# Side-chain changes in a minibinder against a Capnocytophaga canimorsus protein

The starting design is a 66-residue minibinder whose β-strands lie against its target, a cytosolic protein from Capnocytophaga canimorsus. Every structure described here, and every verdict on binding, comes from computation rather than measurement.

Target sequence, which may be one domain of the protein: MVHNGYKDAVDDVNSGKTPLEGYEGHKVGNNTRKSNYGEMNTDLKMESITEIDGKPASLTALHEKITDIDTPIKQGIDHIYQNATPPPKYVIVESKYGSSTLNPKTKDGPQMSDDWIKGNNRLDKIVGKEKALEIKEVLDNGEVDRVLSKINTNGNVT

Starting design: MVLKIKSVTPTRMLLGNGKFNTKYMYTVVDLDTGDEYAVYIAYDENGEVVYAHVIRLRRRRRRRRR

Predicted complex (target, then binder):
Amino acid sequence: MVHNGYKDAVDDVNSGKTPLEGYEGHKVGNNTRKSNYGEMNTDLKMESITEIDGKPASLTALHEKITDIDTPIKQGIDHIYQNATPPPKYVIVESKYGSSTLNPKTKDGPQMSDDWIKGNNRLDKIVGKEKALEIKEVLDNGEVDRVLSKINTNGNVT
Amino acid sequence: MVLKIKSVTPTRMLLGNGKFNTKYMYTVVDLDTGDEYAVYIAYDENGEVVYAHVIRLRRRRRRRRR
């Protein structure tokens, strides 16, 4: 099914029924839409999680969720969730669409490394200065899970 | 070949059933050649390696920044 509306994507992603090509409208190979599709589907999957490592988890997004398949791509951290029932206290997630993986060599070190997470105000930009300081502190204590979410063309985690 | 680990990034995989695998991403340099690699290793519940994937990275040559 080809989806005509840029603003309708959230409802279709929430339904789990529309593959990415349904959001592209009249154009093929749009990297912005691929990135946003991956992030939307990751949020849906993460919201369904009730356990981490066999222990109860209650995750709440601290980031602004993407609601428009054409949202301009932003650099930095894709997702961060706070867990009401630690461990872990926080979960940082990077979304990838297709065969992509974490970038092992950024200017701030490997993607999702301590230096990358703490660098370039990435935390400050996504959660604000006060929460960013708290997360940096617990990151040093090992209380943050770092997760790669790979989303296929049908919106499923692969 | 003399390999040195440059970094270790503890990175898990989100699985289709909503669970997390245990994985790490290492960056490694071959001290004999200067070649760099990314190594992704997954472990099972017993700590045994069940998956390993290696990607050769582009070597940073002496290029000026733009």

The binder's first strand pairs with a target strand, the backbones of binder Arg12 and Leu14 hydrogen bonding to the stretch from target Arg146 to Leu148. Arg12 also forms salt bridges with target Asp53 and Asp145, while binder Phe20 rests among target Ile49, Ile52, Val91 and Val147. Further across the sheet, binder Met25, Glu36, Ala38, Tyr40 and Leu57 meet the target loop that carries Leu102, Pro104 and Lys105.

## p.Thr9Val and p.Gly16Pro

Binder Thr9 lies against target Met112 and Ser113, and Gly16, in the loop after the first strand, hydrogen bonds through its backbone to target Lys45. Changing both gives a predicted gain, and the mutant becomes the running best. The old contacts persist, while Val9 adds target Pro110 and Pro16 adds Val157 and Thr158. Extra nonpolar contact and a stiffer loop may both help, but their contributions cannot be separated.

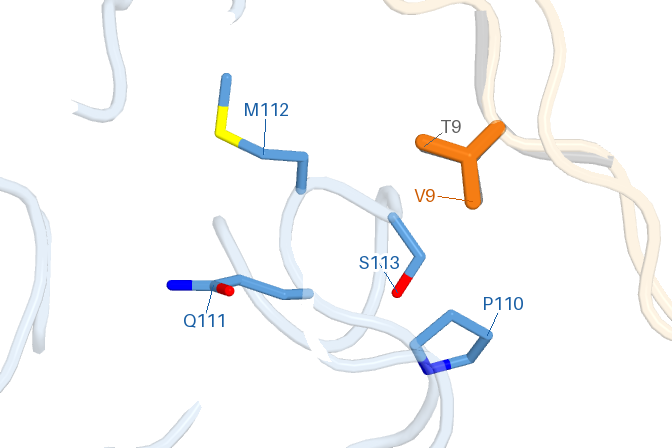
The p.Thr9Val site, with the old side chain in gray, the new one in orange and target Pro110, Gln111, Met112 and Ser113 in blue. The close-ups each come from a single predicted structure, whose polar contacts are dashed; the text goes by what most predictions agree on, which may be fewer bonds.

## p.Met13Leu and p.Leu15Val

In the binder's first strand, Met13 grazes target Val147, Leu148 and Lys150, and Leu15 grazes target Lys45 and Val157. The mutant is predicted to bind far more weakly and is set aside. It cannot be placed reliably on the target, and the light original contacts do not explain so large an effect.

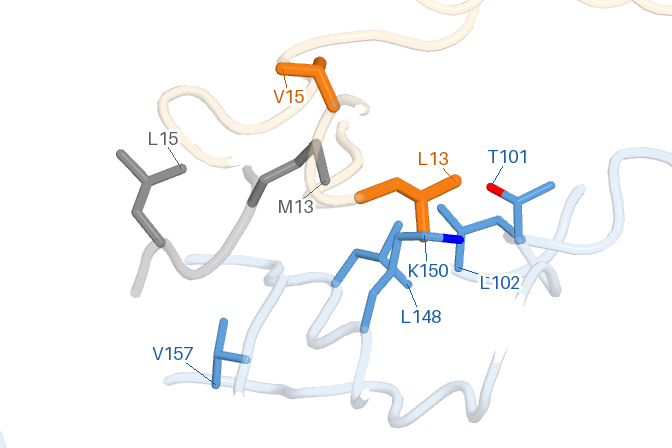
The changes p.Met13Leu and p.Leu15Val, laid onto the earlier pose near target Leu148, Lys150 and Val157.

## p.Val9Tyr

Tyrosine replaces binder Val9, which sits against target Pro110, Met112 and Ser113. The result is a predicted loss, so valine stays. Tyr9 keeps only Ser113, and binder Met25 parts from target Leu102 and Pro104. The ring is probably too bulky for this site and disturbs the neighboring packing.

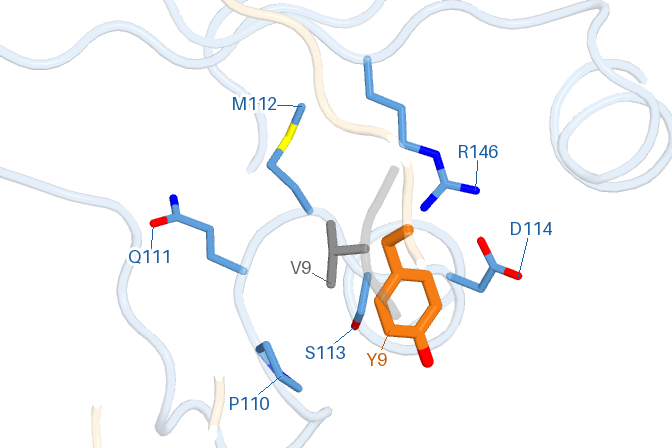
The p.Val9Tyr site with target Pro110, Met112, Ser113 and Arg146.

## p.Leu15Tyr and p.Leu57Gln

Binder Leu15 brushes target Lys45 and Val157, while Leu57, in the fourth strand, rests on target Pro104. This mutant is predicted to bind more weakly than the running best and is dropped. Tyr15 remains peripheral, and Gln57 hydrogen bonds to the Pro104 backbone and meets target Lys105. The new bond may not repay the cost of removing water from an amide, although the tyrosine could equally be responsible.

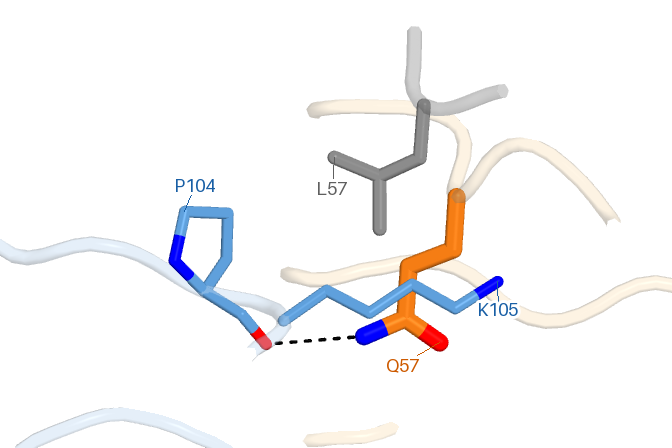
The change p.Leu57Gln beside target Pro104 and Lys105.

## p.Pro16Phe and p.Phe20Leu

Binder Pro16 contacts target Lys45, Val157 and Thr158, and Phe20, in the second strand, covers target Met46, Ile49, Ile52, Val91 and Val147. A large predicted loss follows, and neither change is kept. No dependable pose emerges. Leucine may underfill the hydrophobic patch, and the loop may lose the restraint that proline supplies.

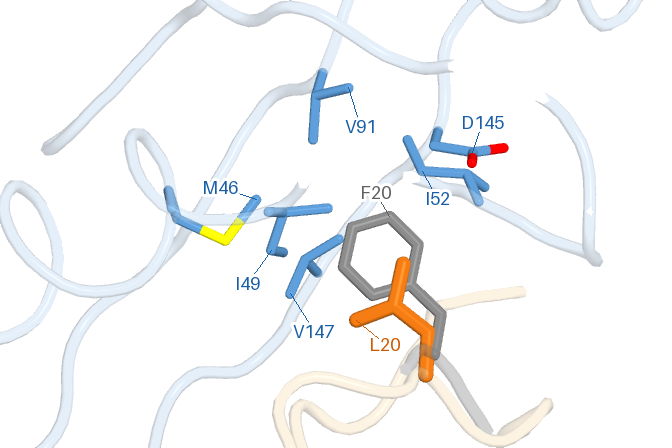
The p.Phe20Leu site among target Met46, Ile49, Ile52, Val91 and Val147.

## p.Arg12Tyr and p.Leu57Lys

These changes replace binder Arg12, the partner of target Asp53 and Asp145, and binder Leu57, which lies on target Pro104. The mutant is predicted to bind much more weakly, leaving the running best in place. Its position on the target is uncertain. Tyrosine cannot form the salt bridges, which is a plausible cause, though a charge beside Pro104 may add to the cost.

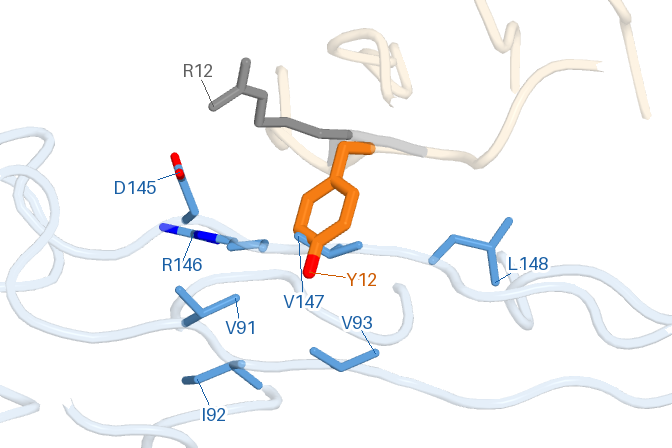
The change p.Arg12Tyr, superimposed on the earlier pose beside target Asp145, Arg146, Val147 and Leu148.

## p.Pro16Trp

Binder Pro16, which leans on target Val157 and Thr158, now changes alone. Tryptophan brings a predicted loss and is not retained. The backbone bond to target Lys45 survives, but the Val157 and Thr158 contacts disappear, and binder Phe20 loses target Met46 and Val91. This suggests that proline both fits locally and helps position the following strand.

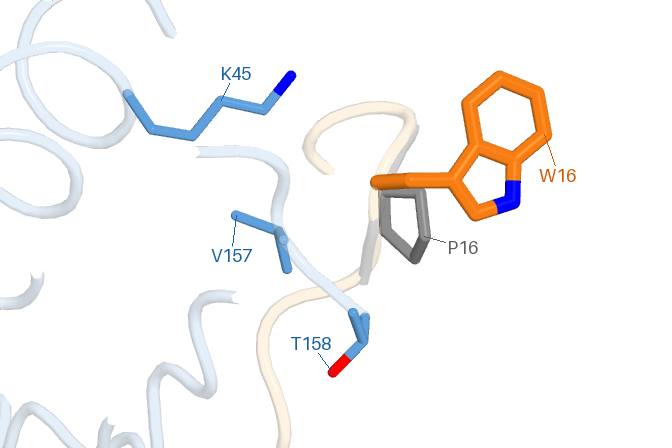
The p.Pro16Trp site with target Lys45, Val157 and Thr158.

## p.Thr11Val and p.Arg12Lys

Binder Thr11 touches target Leu102, Val147 and Leu148, next to Arg12 and its bridges to target Asp53 and Asp145. The mutant is predicted to bind more tightly and becomes the running best. Both new residues keep their predecessors' contacts, and binder Lys19 gains a salt bridge with target Glu51. Valine plausibly suits the nonpolar surroundings while lysine preserves the charge, but neither is tested alone.

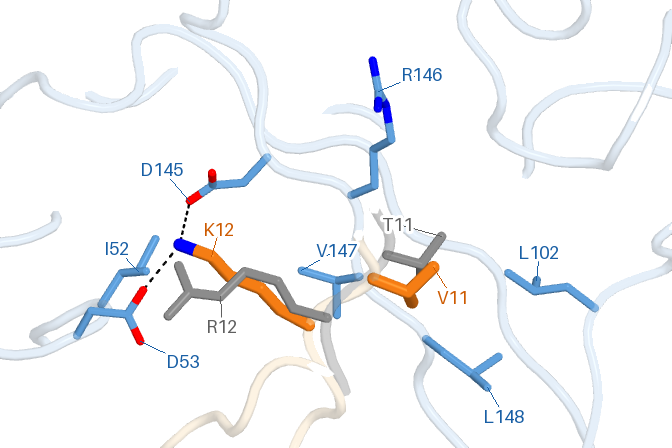
The changes p.Thr11Val and p.Arg12Lys with target Asp53, Leu102, Asp145 and Leu148.

## p.Lys12Gln and p.Arg64Lys

Binder Lys12 pairs with the target aspartates, whereas Arg64, in the binder's tail, has no lasting target contact. The predicted loss is large, and the mutant is discarded. Although it has no reliable pose to inspect, removing the charge at position 12 seems a likelier cause than the conservative change in the tail.

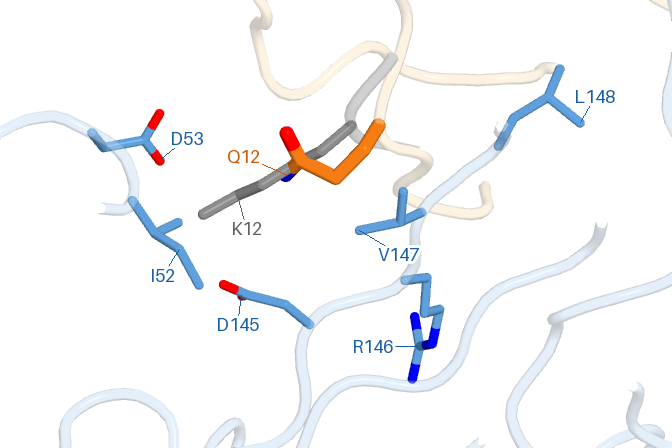
The change p.Lys12Gln, laid onto the earlier pose near target Asp53 and Asp145.

## p.Lys12His and p.Leu14Glu

Histidine replaces the salt-bridging binder Lys12, and glutamate replaces Leu14, which nestles against target Lys45, Met46, Ser149 and Val157. This mutant is predicted to bind far more weakly and is not kept. It finds no convincing placement. Either change could account for that, since histidine is mostly uncharged at neutral pH and glutamate brings charge into a largely nonpolar site.

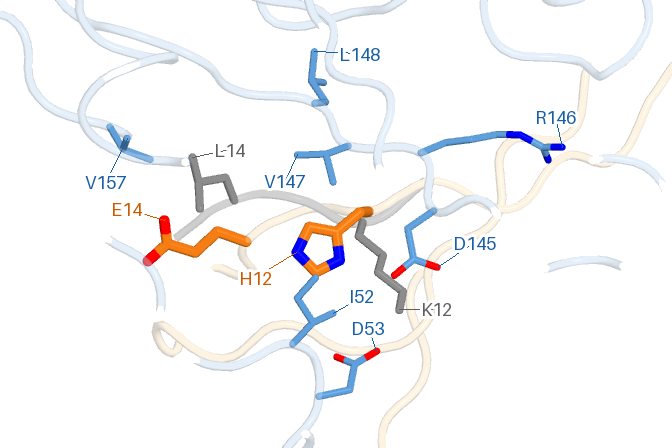
The changes p.Lys12His and p.Leu14Glu, overlaid on the earlier pose with target Asp53, Asp145, Leu148 and Val157.

## p.Leu14Glu and p.Arg64Leu

Binder Leu14, beside target Met46 and Val157, again becomes glutamate, this time with a change at the unengaged Arg64. The outcome is a large predicted loss, and the running best stands. The pose is unresolved even with Lys12 intact, which points to the cost of burying a carboxylate at position 14.

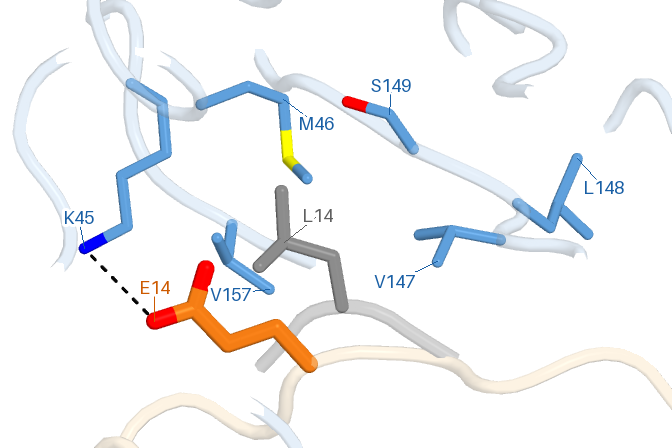
The p.Leu14Glu site among target Lys45, Met46, Ser149 and Val157.

## p.Leu15Ile and p.Glu36Ser

Binder Leu15 skims target Lys45 and Val157, and Glu36, in the third strand, forms a salt bridge with target Lys105. With both replaced, the design is predicted to bind much more weakly, so the changes are dropped. No trustworthy pose results. The missing charge may matter, as may branching near the backbone at position 15, a feature shared with the earlier valine mutant.

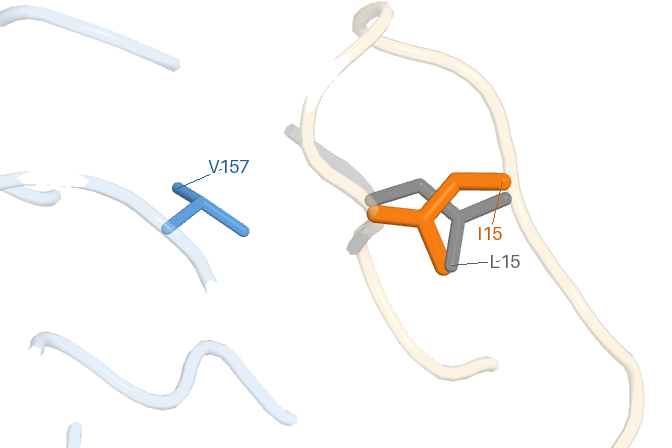
The change p.Leu15Ile next to target Val157.

## p.Leu15His and p.Phe20Val

Here the peripheral binder Leu15 changes together with Phe20, which covers target Met46, Ile49, Ile52 and Val147. The pair produces a large predicted loss and is set aside. His15 only grazes target Val157, and Val20 gives up Met46 and Ile49 while gaining a backbone hydrogen bond to target Asp53. Poorer coverage of the hydrophobic patch is a likely reason, though histidine may contribute.

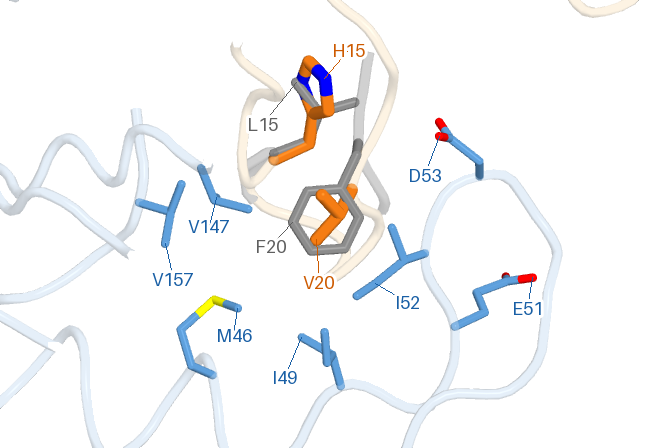
The changes p.Leu15His and p.Phe20Val with target Met46, Ile49, Ile52, Val147 and Val157.

## p.Tyr40Arg

In the running best, binder Tyr40 of the third strand makes only glancing contact with target Thr101 and Leu102. Arginine leaves predicted binding about the same, and tyrosine is retained. Arg40 hydrogen bonds to Thr101 and the Leu102 backbone, but these bonds may do little more than replace bonds to water.

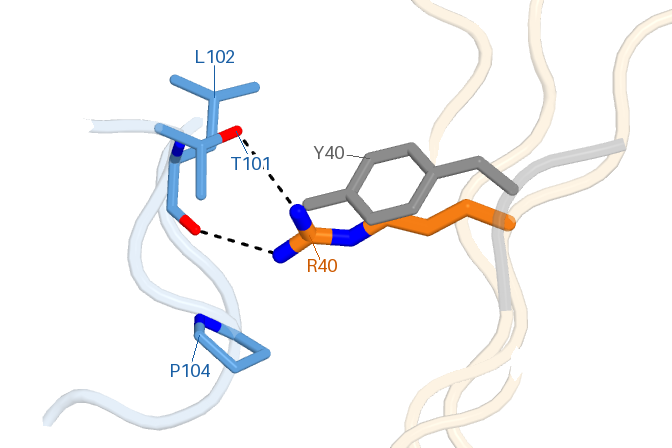
The p.Tyr40Arg site with target Thr101, Leu102 and Pro104.

## p.Arg64Phe

Phenylalanine replaces binder Arg64, which has no settled partner on the target. There is essentially no predicted gain or loss, and the change is not carried forward. Phe64 is equally unengaged. This tolerance supports the inference that the earlier losses involving position 64 arise from the accompanying changes at positions 12 and 14.

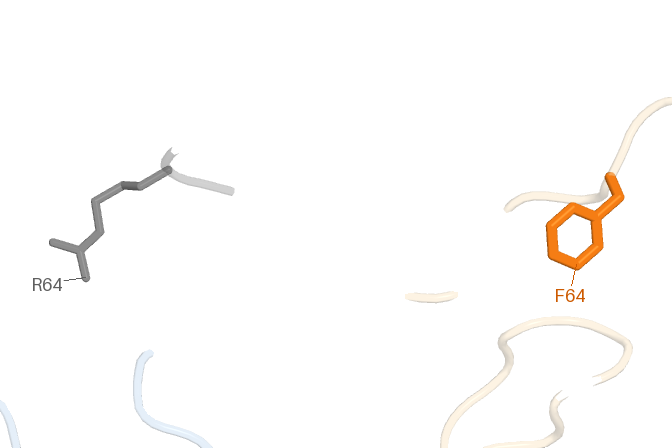
The p.Arg64Phe site, with the old binder laid onto the new pose and no target residue near enough to draw.

## p.Leu15Met and p.Lys23Glu

Binder Leu15 lightly touches target Lys45 and Val157, while Lys23, in the second strand, makes no persistent contact. The mutant is predicted to bind more tightly and takes over as the running best. Met15 brushes Val157, Glu23 brushes target Thr101 and Leu148, and binder Tyr40 settles against Thr101, although the bridge from binder Lys19 to target Glu51 is among the contacts lost. These mixed shifts do not clearly explain the gain.

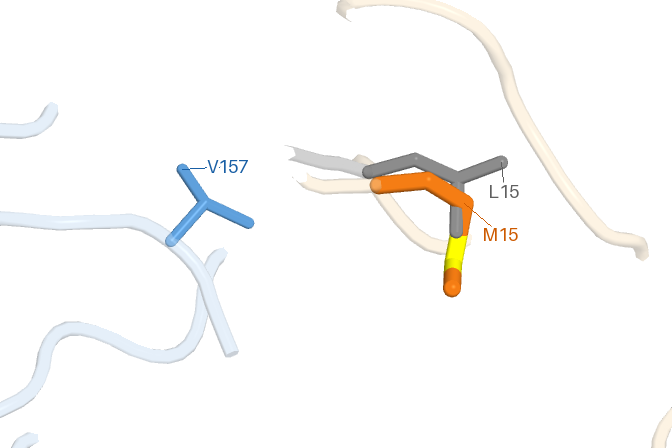
The change p.Leu15Met beside target Val157.

## p.Pro10Lys

Binder Pro10 sits in the first strand, just within reach of target Arg146. Lysine yields a predicted gain and joins the running best. Its own contact is just as faint, but binder Val11 shifts from target Val147 and Leu148 to Arg146, and binder Met25 picks up target Pro110. Proline fits poorly in a regular β-strand, so the benefit may come from relaxing the backbone.

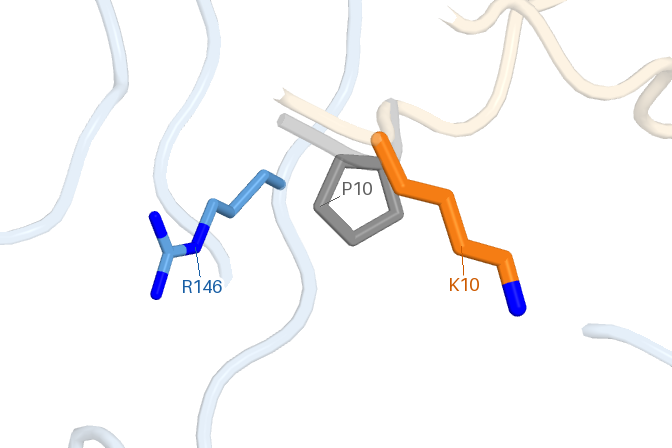
The change p.Pro10Lys next to target Arg146.

## p.Glu23Thr and p.Tyr51Gln

Binder Glu23 now skims target Leu102 and Leu148, and Tyr51, in the fourth strand, skims target Lys150. The mutant is predicted to bind more weakly, and both changes are dropped. Neither new residue holds a target contact, and binder Met25 loses target Asn103 and Pro110. One or both of the original residues may help seat the sheet against the target loop.

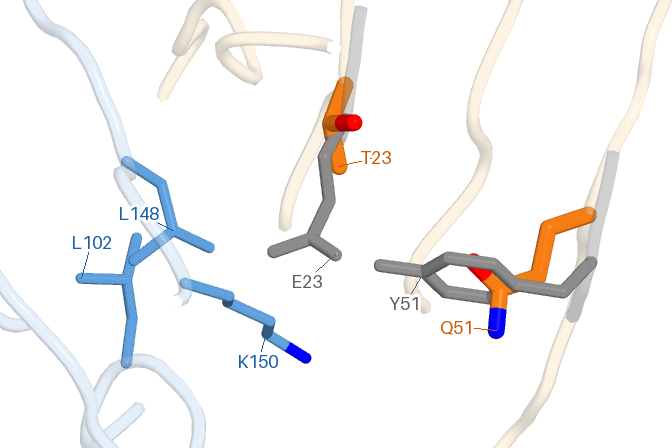
The changes p.Glu23Thr and p.Tyr51Gln with target Leu102, Leu148 and Lys150.

## p.Met13Tyr and p.Leu14Ile

Binder Met13 grazes target Leu148, while Leu14 bonds to that residue's backbone and lies against target Lys45, Met46 and Val157. A predicted loss results, and the running best is unchanged. Tyr13 makes fuller contact with Leu148, but Ile14 lacks both the backbone bond and the Met46 contact. Isoleucine's branching may upset the strand pairing, though the tyrosine's share is unknown.

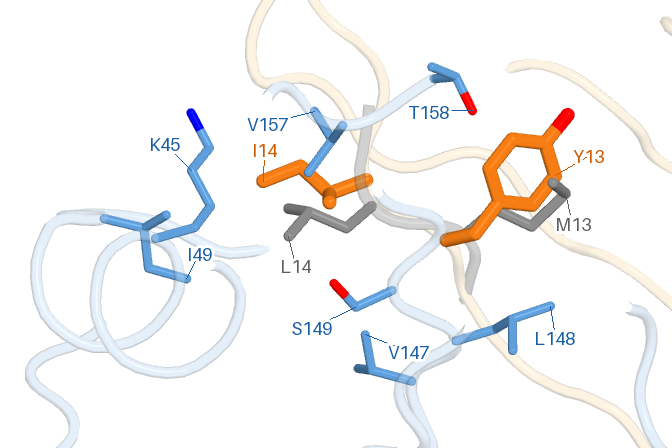
The changes p.Met13Tyr and p.Leu14Ile with target Lys45, Leu148, Ser149 and Val157.

## The resulting design and what the target favors

The best design overall carries p.Thr9Val, p.Pro10Lys, p.Thr11Val, p.Arg12Lys, p.Leu15Met, p.Gly16Pro and p.Lys23Glu. It is predicted to bind far more tightly than the starting design, and its interface is modelled with confidence.

Final design: MVLKIKSVVKVKMLMPNGKFNTEYMYTVVDLDTGDEYAVYIAYDENGEVVYAHVIRLRRRRRRRRR

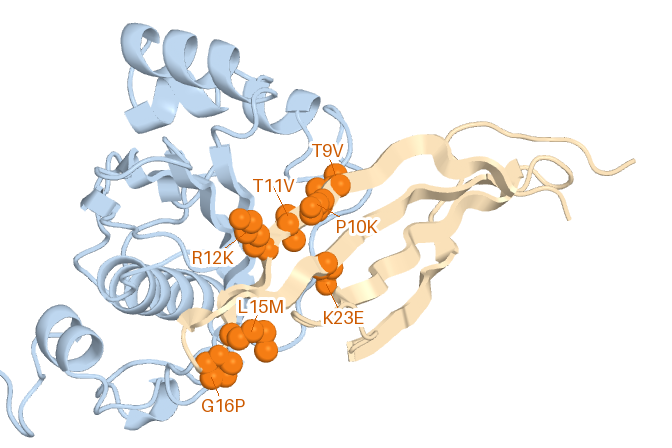
The whole final complex, with the target in pale blue, the binder in pale orange and the side chains that differ from the start as orange spheres.

The predictions favor a binder strand that pairs with target Arg146 to Leu148, anchored by binder positions 12, 14 and 20. Position 12 appears to need lysine or arginine facing target Asp53 and Asp145. Position 14 favors leucine against target Met46 and Val157, and position 20 a large hydrophobic side chain such as phenylalanine over target Ile49, Ile52 and Val147. These preferences are inferred from paired changes.

Single changes support valine over tyrosine at binder position 9, lysine over proline at 10, and proline over tryptophan at 16. The favored design also keeps Val11, Met25 and Leu57 against the target loop around Leu102 and Pro104, with Glu36 opposite target Lys105. Binder positions 40 and 64 tolerate the single changes tried, whereas position 15 calls for caution despite its light contact, since only methionine there accompanies a predicted gain.

The predictions argue against removing the charge at position 12, placing an acid at 14, shrinking the side chain at 20 or adding bulky rings at 9 and 16. They also give little reason to trade existing nonpolar packing for a new hydrogen bond.